# Designing a nanobody against a Pseudomonadota regulatory protein

The target is a regulatory protein from Pseudomonadota, possibly a single domain: MRYSPEALMAFVETVSCGSFSAAARRLRKSQSTISTAIAHLEADLGFSLFDRSSRQPVLTEEGKRVLSYVQAILSASDRLDEVALTLSGETEARLTFVLSDTLHPDSLEELMVAV

The starting nanobody, numbered sequentially along its chain: QVQLQESGGGLVMTGGSLRLSCAVSGRTYTIFSMAWFRQAPGKEREFVSGMIFYNGNTYSADSVKDRFTISRDKTKNTVYLQMNSLKPEDTAVYYCAASSRVYDTVAEFVKNVRYWGQGTQVTVSS

Co-folded model of the target and the binder:
Amino acid sequence: MRYSPEALMAFVETVSCGSFSAAARRLRKSQSTISTAIAHLEADLGFSLFDRSSRQPVLTEEGKRVLSYVQAILSASDRLDEVALTLSGETEARLTFVLSDTLHPDSLEELMVAV
Amino acid sequence: QVQLQESGGGLVMTGGSLRLSCAVSGRTYTIFSMAWFRQAPGKEREFVSGMIFYNGNTYSADSVKDRFTISRDKTKNTVYLQMNSLKPEDTAVYYCAASSRVYDTVAEFVKNVRYWGQGTQVTVSS
Repeated sequence: MRYSPEALMAFVETVSCGSFSAAARRLRKSQSTISTAIAHLEADLGFSLFDRSSRQPVLTEEGKRVLSYVQAILSASDRLDEVALTLSGETEARLTFVLSDTLHPDSLEELMVAV
Repeated sequence: QVQLQESGGGLVMTGGSLRLSCAVSGRTYTIFSMAWFRQAPGKEREFVSGMIFYNGNTYSADSVKDRFTISRDKTKNTVYLQMNSLKPEDTAVYYCAASSRVYDTVAEFVKNVRYWGQGTQVTVSS
């Protein structure tokens, strides 16, 4: 993927928090780390996400337009994490159930063959 | 997934004040705007006040704009509604609402509410 997940998160957290400093506190990083990550993302995209010509940066029109796409990428990553946790938990629960029900040798052998 | 929980409702006398809180949990980076709505018995749910996070712009219904103030702690996932000079007409269940999109109008926000809280009762007695 051409874009750093950390940079994508820095961008949406800055929009969600409303400032670089608030996003930095939420992400437990320095403000310079957040600003640098966003600058790298802007370089990779080929346009600015924030207008820094004023003292307080503002979201550009390009930034507004790409926000939904960046959000979709991060949401898909979170859903993958959720599914992975569910499948790991389901696998553990299935193994626990199988082991507790198959304390007899014959039952365990039949289950192993069915795989 | 995002969950919203209102608190701070209760019984108050006419002319009194209340401060409602909405705590946001879960995937909070997906939320870019929030608002308060209210529903009185036998009436439709109506917009009260809202905020767009990236610029801090706020919008309020005309009936409350001089009395109610929406605010947010930028580092916490909590939005507030400060309600002053309360009237019996303000009696309603108050709902917190959140959108995963940035909108410039109340109408667009209402169409695109993604998450609702469970509501908190505010009762204003004379």

Every structure and binding change here is a computer prediction rather than an observation.

## CDR1 and the target helices

The predicted outcome of p.Phe32Thr is no real change in binding. In the binder's CDR1, Phe32 rests against target Val15, Ser16, Leu67 and Gln71, whereas the smaller threonine only grazes that patch. The contacts don't explain why this costs so little. The starting sequence remains the working design.

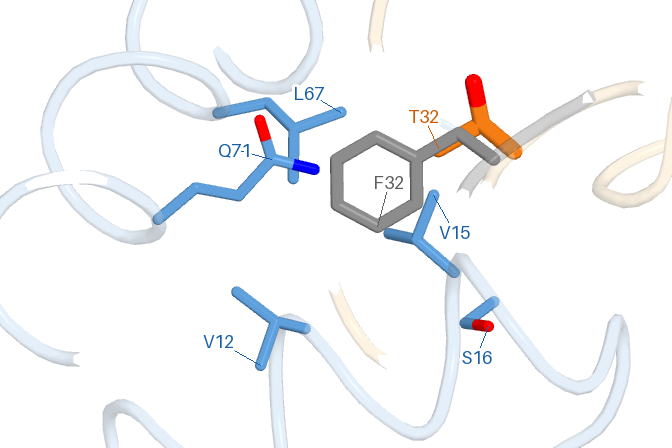
p.Phe32Thr (old side chain gray, new orange) beside target Val12, Val15, Ser16, Leu67 and Gln71 (blue). The close-ups each come from a single predicted structure, whose polar contacts are dashed; the text counts only contacts that most of the models share.

Introduce p.Thr28Ile/p.Phe109Met/p.Arg114Lys and you get an improvement in modelled binding. Ile28 keeps a backbone hydrogen bond to target Ser16 and adds packing against Arg26, while neither CDR3 mutation makes steady contact. Elsewhere, binder Val102 meets target Leu67, Thr30 loses its bond to target Gln71, and Tyr54 leaves target Val15. No single mutation can be credited, and all three carry forward.

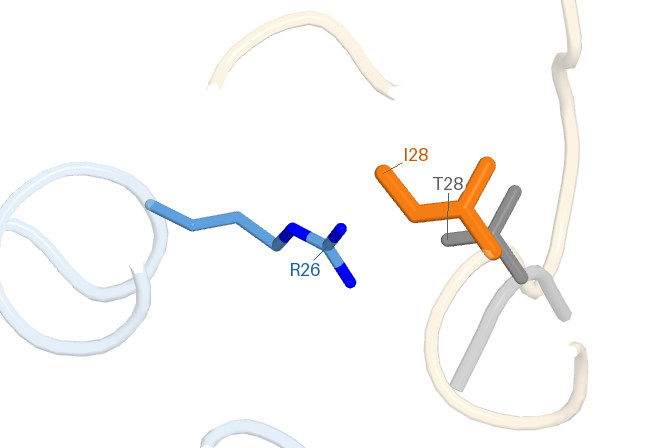
p.Thr28Ile beside target Arg26.

## Contacts across the three loops

Given p.Ser100Gly, the binder is expected to bind worse. Ser100 in CDR3 hydrogen-bonds to target Gln71 through its backbone, and the glycine candidate cannot be placed reliably. Glycine has the same backbone groups, so added loop flexibility may be the problem. Ser100 stays.

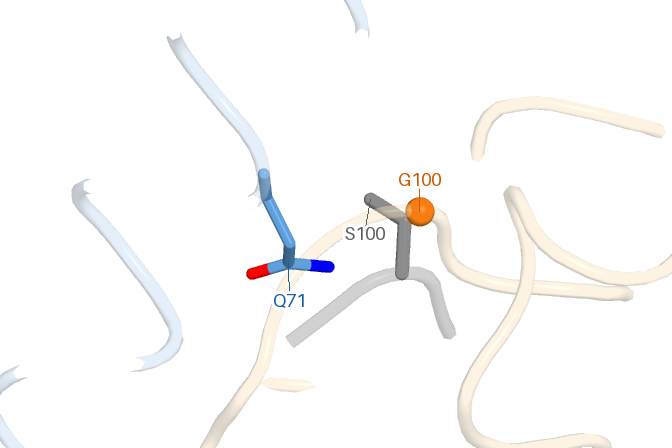
p.Ser100Gly beside target Gln71.

Relative to the working design, p.Arg27Asp/p.Phe53Asn/p.Ser100Asn is predicted to be highly detrimental. Binder Arg27 forms salt bridges with target Asp78 and Glu82, which aspartate would plausibly repel. The Phe53 ring that lies against target Ser16 also goes, and Ser100 grows larger. With three changes and no dependable bound structure, the cause is uncertain, and the candidate is dropped.

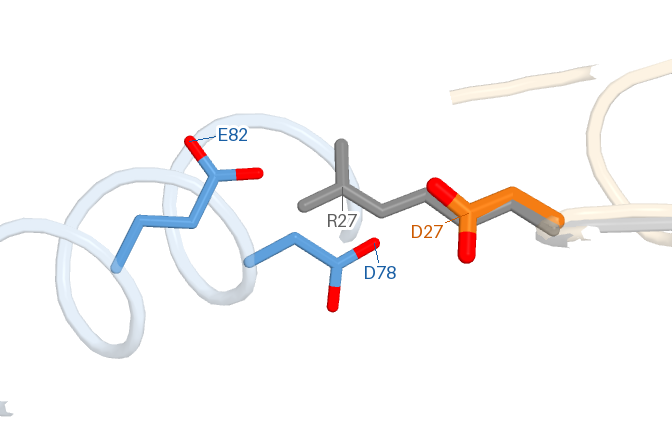
p.Arg27Asp beside target Asp78 and Glu82.

The computed effect of p.Tyr29Leu/p.Phe32Trp/p.Phe53Asp on affinity is strongly detrimental. Binder Tyr29 covers target Met9, Val12, Glu13 and Leu74 and hydrogen-bonds to Asp78, which leucine's side chain cannot do. Tryptophan may crowd the Phe32 site, and aspartate puts charge where Phe53 had a ring. The candidate's placement is too uncertain to confirm this, and it is set aside.

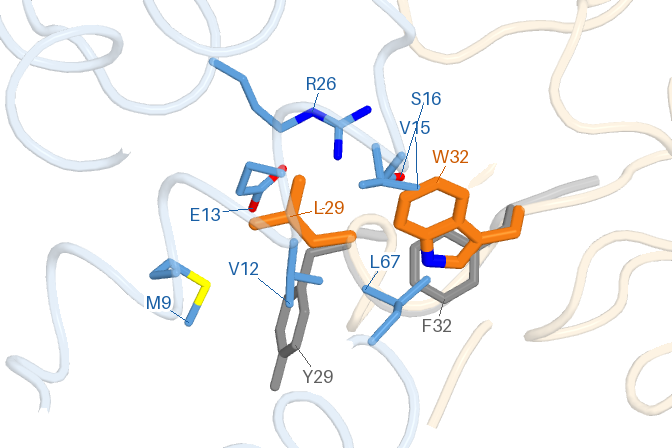
p.Phe32Trp and p.Tyr29Leu laid onto the earlier design's pose, near target Met9, Val12, Glu13, Val15 and Leu67.

The outcome of p.Phe32Leu/p.Tyr54Arg is a large predicted loss of binding. Tyr54 in CDR2 leans on target Leu59 and Lys64 and hydrogen-bonds to the lysine. Arginine could repel that lysine, while Leu32 offers less surface than a ring. No trustworthy complex emerges, and neither mutation is kept.

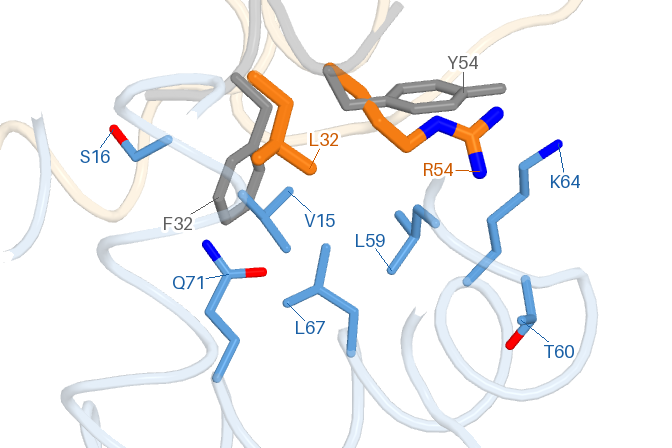
p.Phe32Leu/p.Tyr54Arg laid onto the earlier design's pose, near target Val15, Leu59, Lys64 and Leu67.

## Around target Gln71 and Val12

Introduce p.Ser100Ile and you get essentially no shift in predicted binding. The backbone bond to target Gln71 survives, suggesting that serine's hydroxyl is dispensable. Binder Thr30 and Val102 gain contacts, while Tyr54 stops packing against target Lys64. The working design is unchanged.

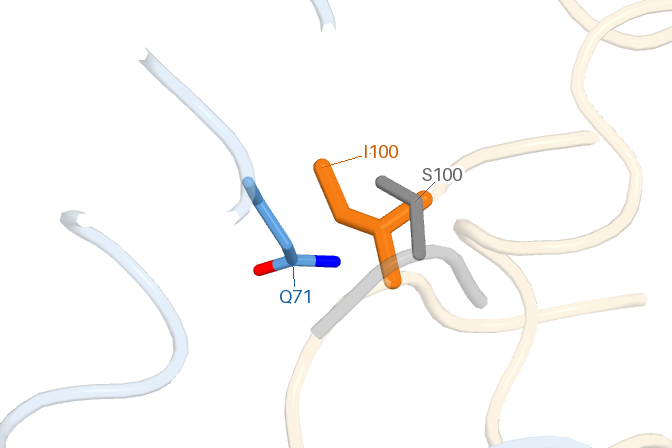
p.Ser100Ile beside target Gln71.

Given p.Thr30Trp, the binder is expected to bind better. Thr30 only brushes target Gln71, but tryptophan spreads over Met9, Val12, Gln71 and Leu74 and hydrogen-bonds to Glu13. A broad ring with an NH donor seems well suited to this greasy patch with an acidic edge. Binder Ile28 gives up target Ser16 and Arg26, and Tyr29 gives up target Met9. Trp30 joins the working design.

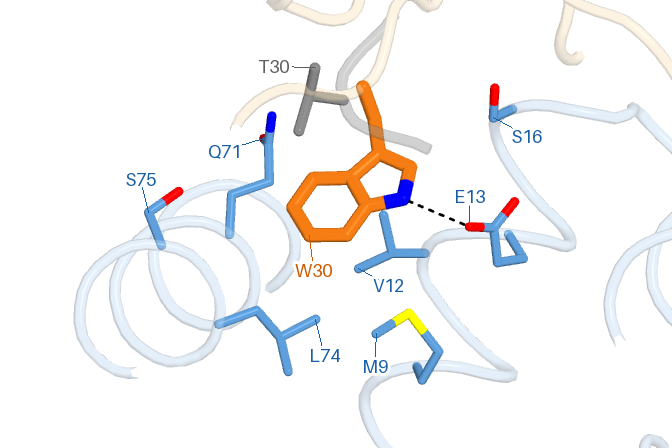
p.Thr30Trp among target Met9, Val12, Glu13, Gln71 and Leu74.

Relative to this working design, p.Phe32Val is predicted to be highly detrimental. Valine reaches target Val15 and Leu67 but loses Val12, Ser16 and Gln71, and binder Trp30 slips off target Val12 and Leu74. Since threonine was tolerated here earlier, the ring may matter more once it has Trp30 to support. Phe32 stays.

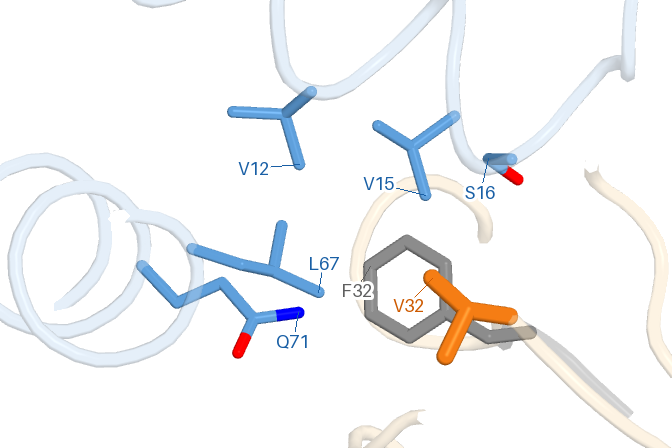
p.Phe32Val beside target Val12, Val15, Ser16, Leu67 and Gln71.

The computed effect of p.Phe32Leu on affinity is detrimental. Leucine holds target Val15, Ser16 and Leu67, and its longer reach may explain why it fares less badly than valine. Still, binder Trp30 again loses target Val12 and Leu74, so hydrophobicity alone seems insufficient. Leucine is not adopted.

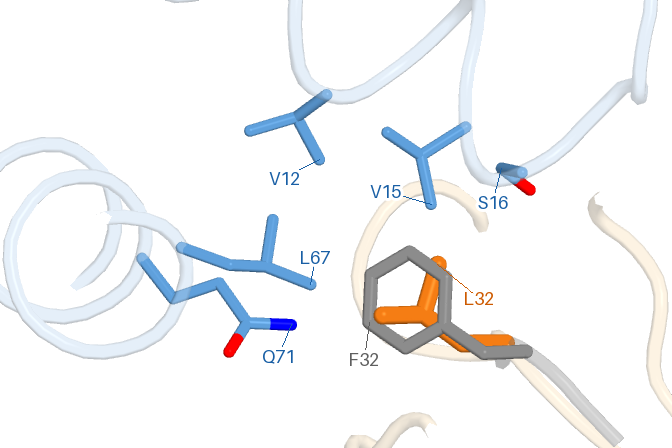
p.Phe32Leu beside target Val12, Val15, Ser16, Leu67 and Gln71.

The predicted outcome of p.Ser33Gly is a gain in binding. Neither residue makes lasting contact with the target, so the contacts offer no explanation. Glycine might let CDR1 settle more comfortably next to Phe32. The mutation carries forward.

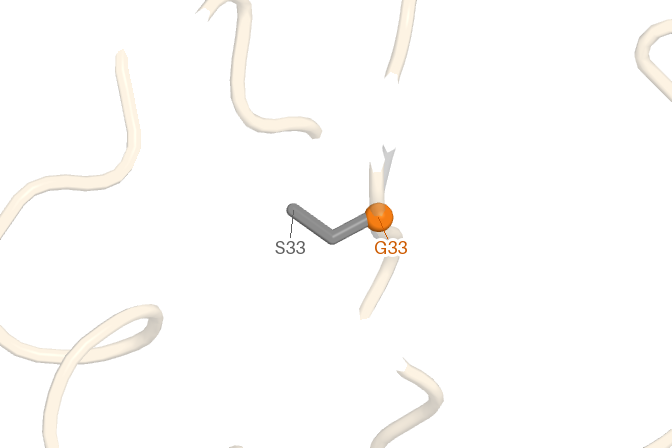
p.Ser33Gly, with the old binder laid onto the new pose and no target residue close enough to draw.

Introduce p.Ile28Thr/p.Trp30Thr and you get a steep decline in modelled binding. Position 28 trades contact with target Asp78 for a backbone bond to Ser16, and Thr30 merely skims target Gln71. Binder Tyr29 picks up target Val12, Glu13 and Leu74, apparently without compensating. Losing the tryptophan is the likeliest cause, though the pair doesn't isolate it. Both reversions are discarded.

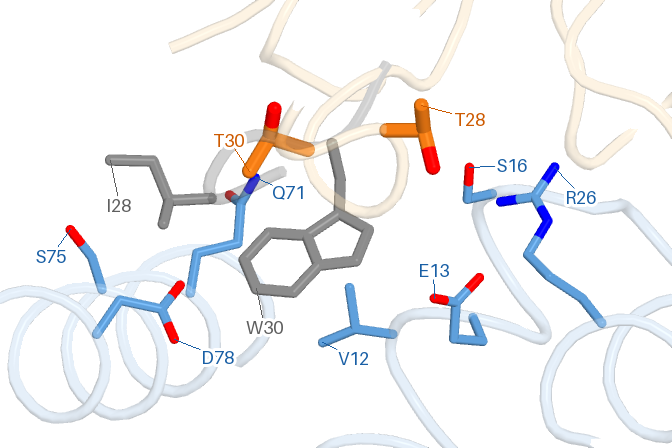
p.Ile28Thr/p.Trp30Thr near target Val12, Glu13, Ser16, Gln71 and Asp78.

## The charged patches and target Ser16

Given p.Ser100Asp/p.Asp104His, the binder is expected to bind much worse. Asp104 in CDR3 forms a salt bridge with target Lys64, despite sitting near Glu61. Histidine hydrogen-bonds to that glutamate and touches the lysine, but the bridge is gone. Position 100 hardly contacts target Gln71 either way, and binder Trp30 loses target Met9, Val12 and Glu13. Either mutation could be responsible, and neither is kept.

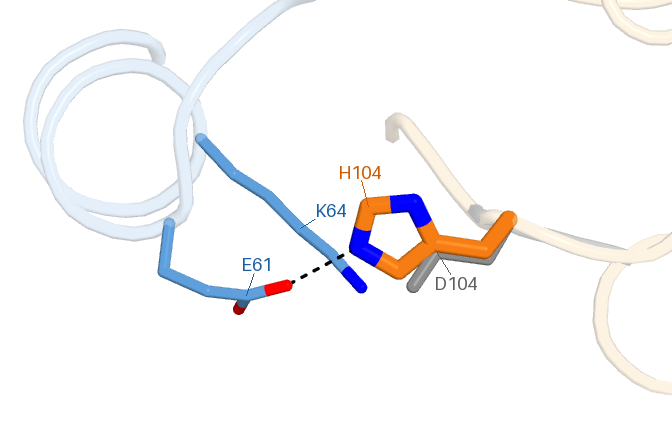
p.Asp104His beside target Glu61 and Lys64.

Relative to the working design, p.Ile28Asn/p.Phe32Gln/p.Val102Glu is predicted to be severely detrimental. Three nonpolar binder residues turn polar or charged: Ile28 at target Asp78, and Phe32 and Val102, which share target Leu67. Burying polar groups against leucine is probably costly, but no reliable bound arrangement shows it. The candidate is rejected.

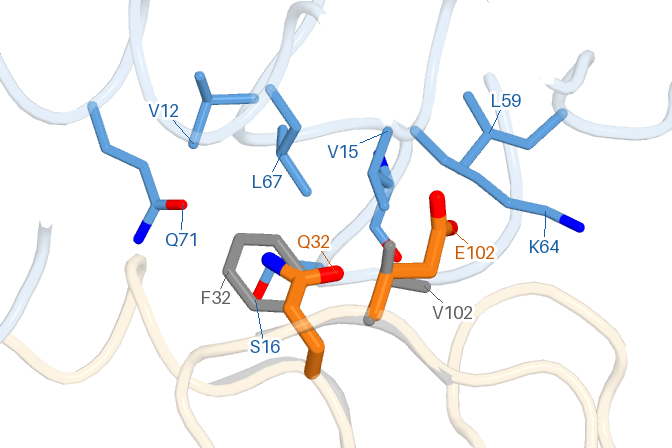
p.Phe32Gln and p.Val102Glu laid onto the earlier design's pose, near target Val15, Leu59, Lys64, Leu67 and Gln71.

The computed effect of p.Ile28Arg/p.Ile52Leu on affinity is beneficial. Ile28 simply lies against target Asp78, while arginine keeps that contact and adds salt bridges to Asp78 and Glu82. Position 52 in CDR2 makes no steady contact before or after. Charge pairing is the natural explanation, although Leu52 could help indirectly. Both enter the working design.

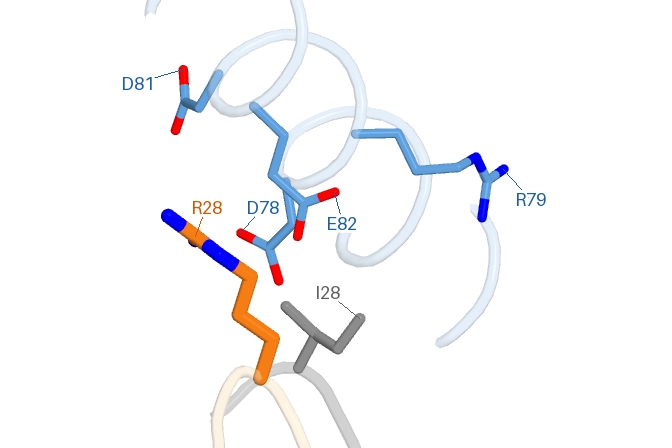
p.Ile28Arg beside target Asp78, Arg79, Asp81 and Glu82.

The outcome of p.Ile31His is a large predicted loss of binding. The backbone bond from this CDR1 position to target Ser16 persists, and binder Lys74 even gains contact with target Ala22, so the contacts don't account for the result. Isoleucine may help shape the loop, and it stays.

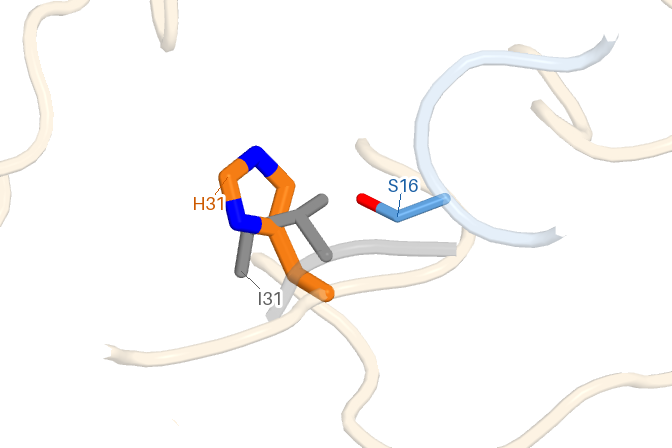
p.Ile31His beside target Ser16.

## The whole interface

The best design carries p.Thr28Arg/p.Thr30Trp/p.Ser33Gly/p.Ile52Leu/p.Phe109Met/p.Arg114Lys. Its interface is confidently modelled, and it is predicted to bind far better than the starting nanobody.

Its sequence: QVQLQESGGGLVMTGGSLRLSCAVSGRRYWIFGMAWFRQAPGKEREFVSGMLFYNGNTYSADSVKDRFTISRDKTKNTVYLQMNSLKPEDTAVYYCAASSRVYDTVAEMVKNVKYWGQGTQVTVSS

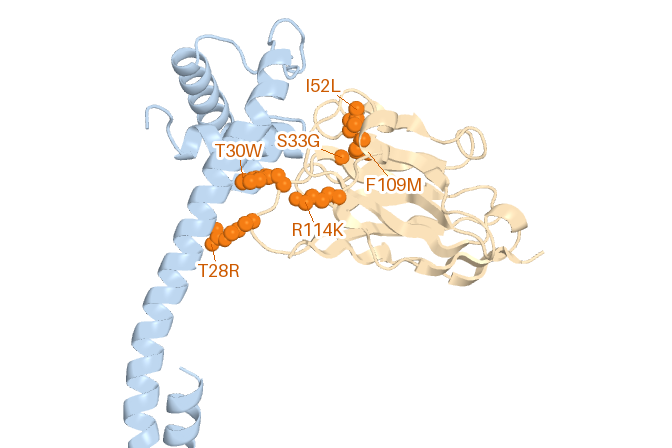
The final complex, with the target pale blue, the binder pale orange and side chains that differ from the start as orange spheres.

The predictions favor an aromatic core in CDR1: Trp30 over target Met9, Val12 and Leu74, bonded to Glu13, and Phe32 over target Val15 and Leu67. They also favor isoleucine at binder position 31, glycine at 33, and a positive side chain such as Arg28 facing target Asp78 and Glu82.

Around that core, binder Tyr54 and Val102 supply nonpolar surface for target Leu59, Lys64 and Leu67, and Asp104 pairs with the lysine. Framework Arg72, Thr75 and Asn77 engage the target between Ser16 and Arg26. Binder position 100 bonds through its backbone and accepts serine or isoleucine.

The predictions argue against shrinking Phe32 once Trp30 is present, against histidine at 31 and against glycine at 100. More tentatively, because those mutations came in groups, they disfavor acidic residues facing target Asp78 and Glu82, polar ones against Leu67, and adding positive charge or removing negative charge beside Lys64.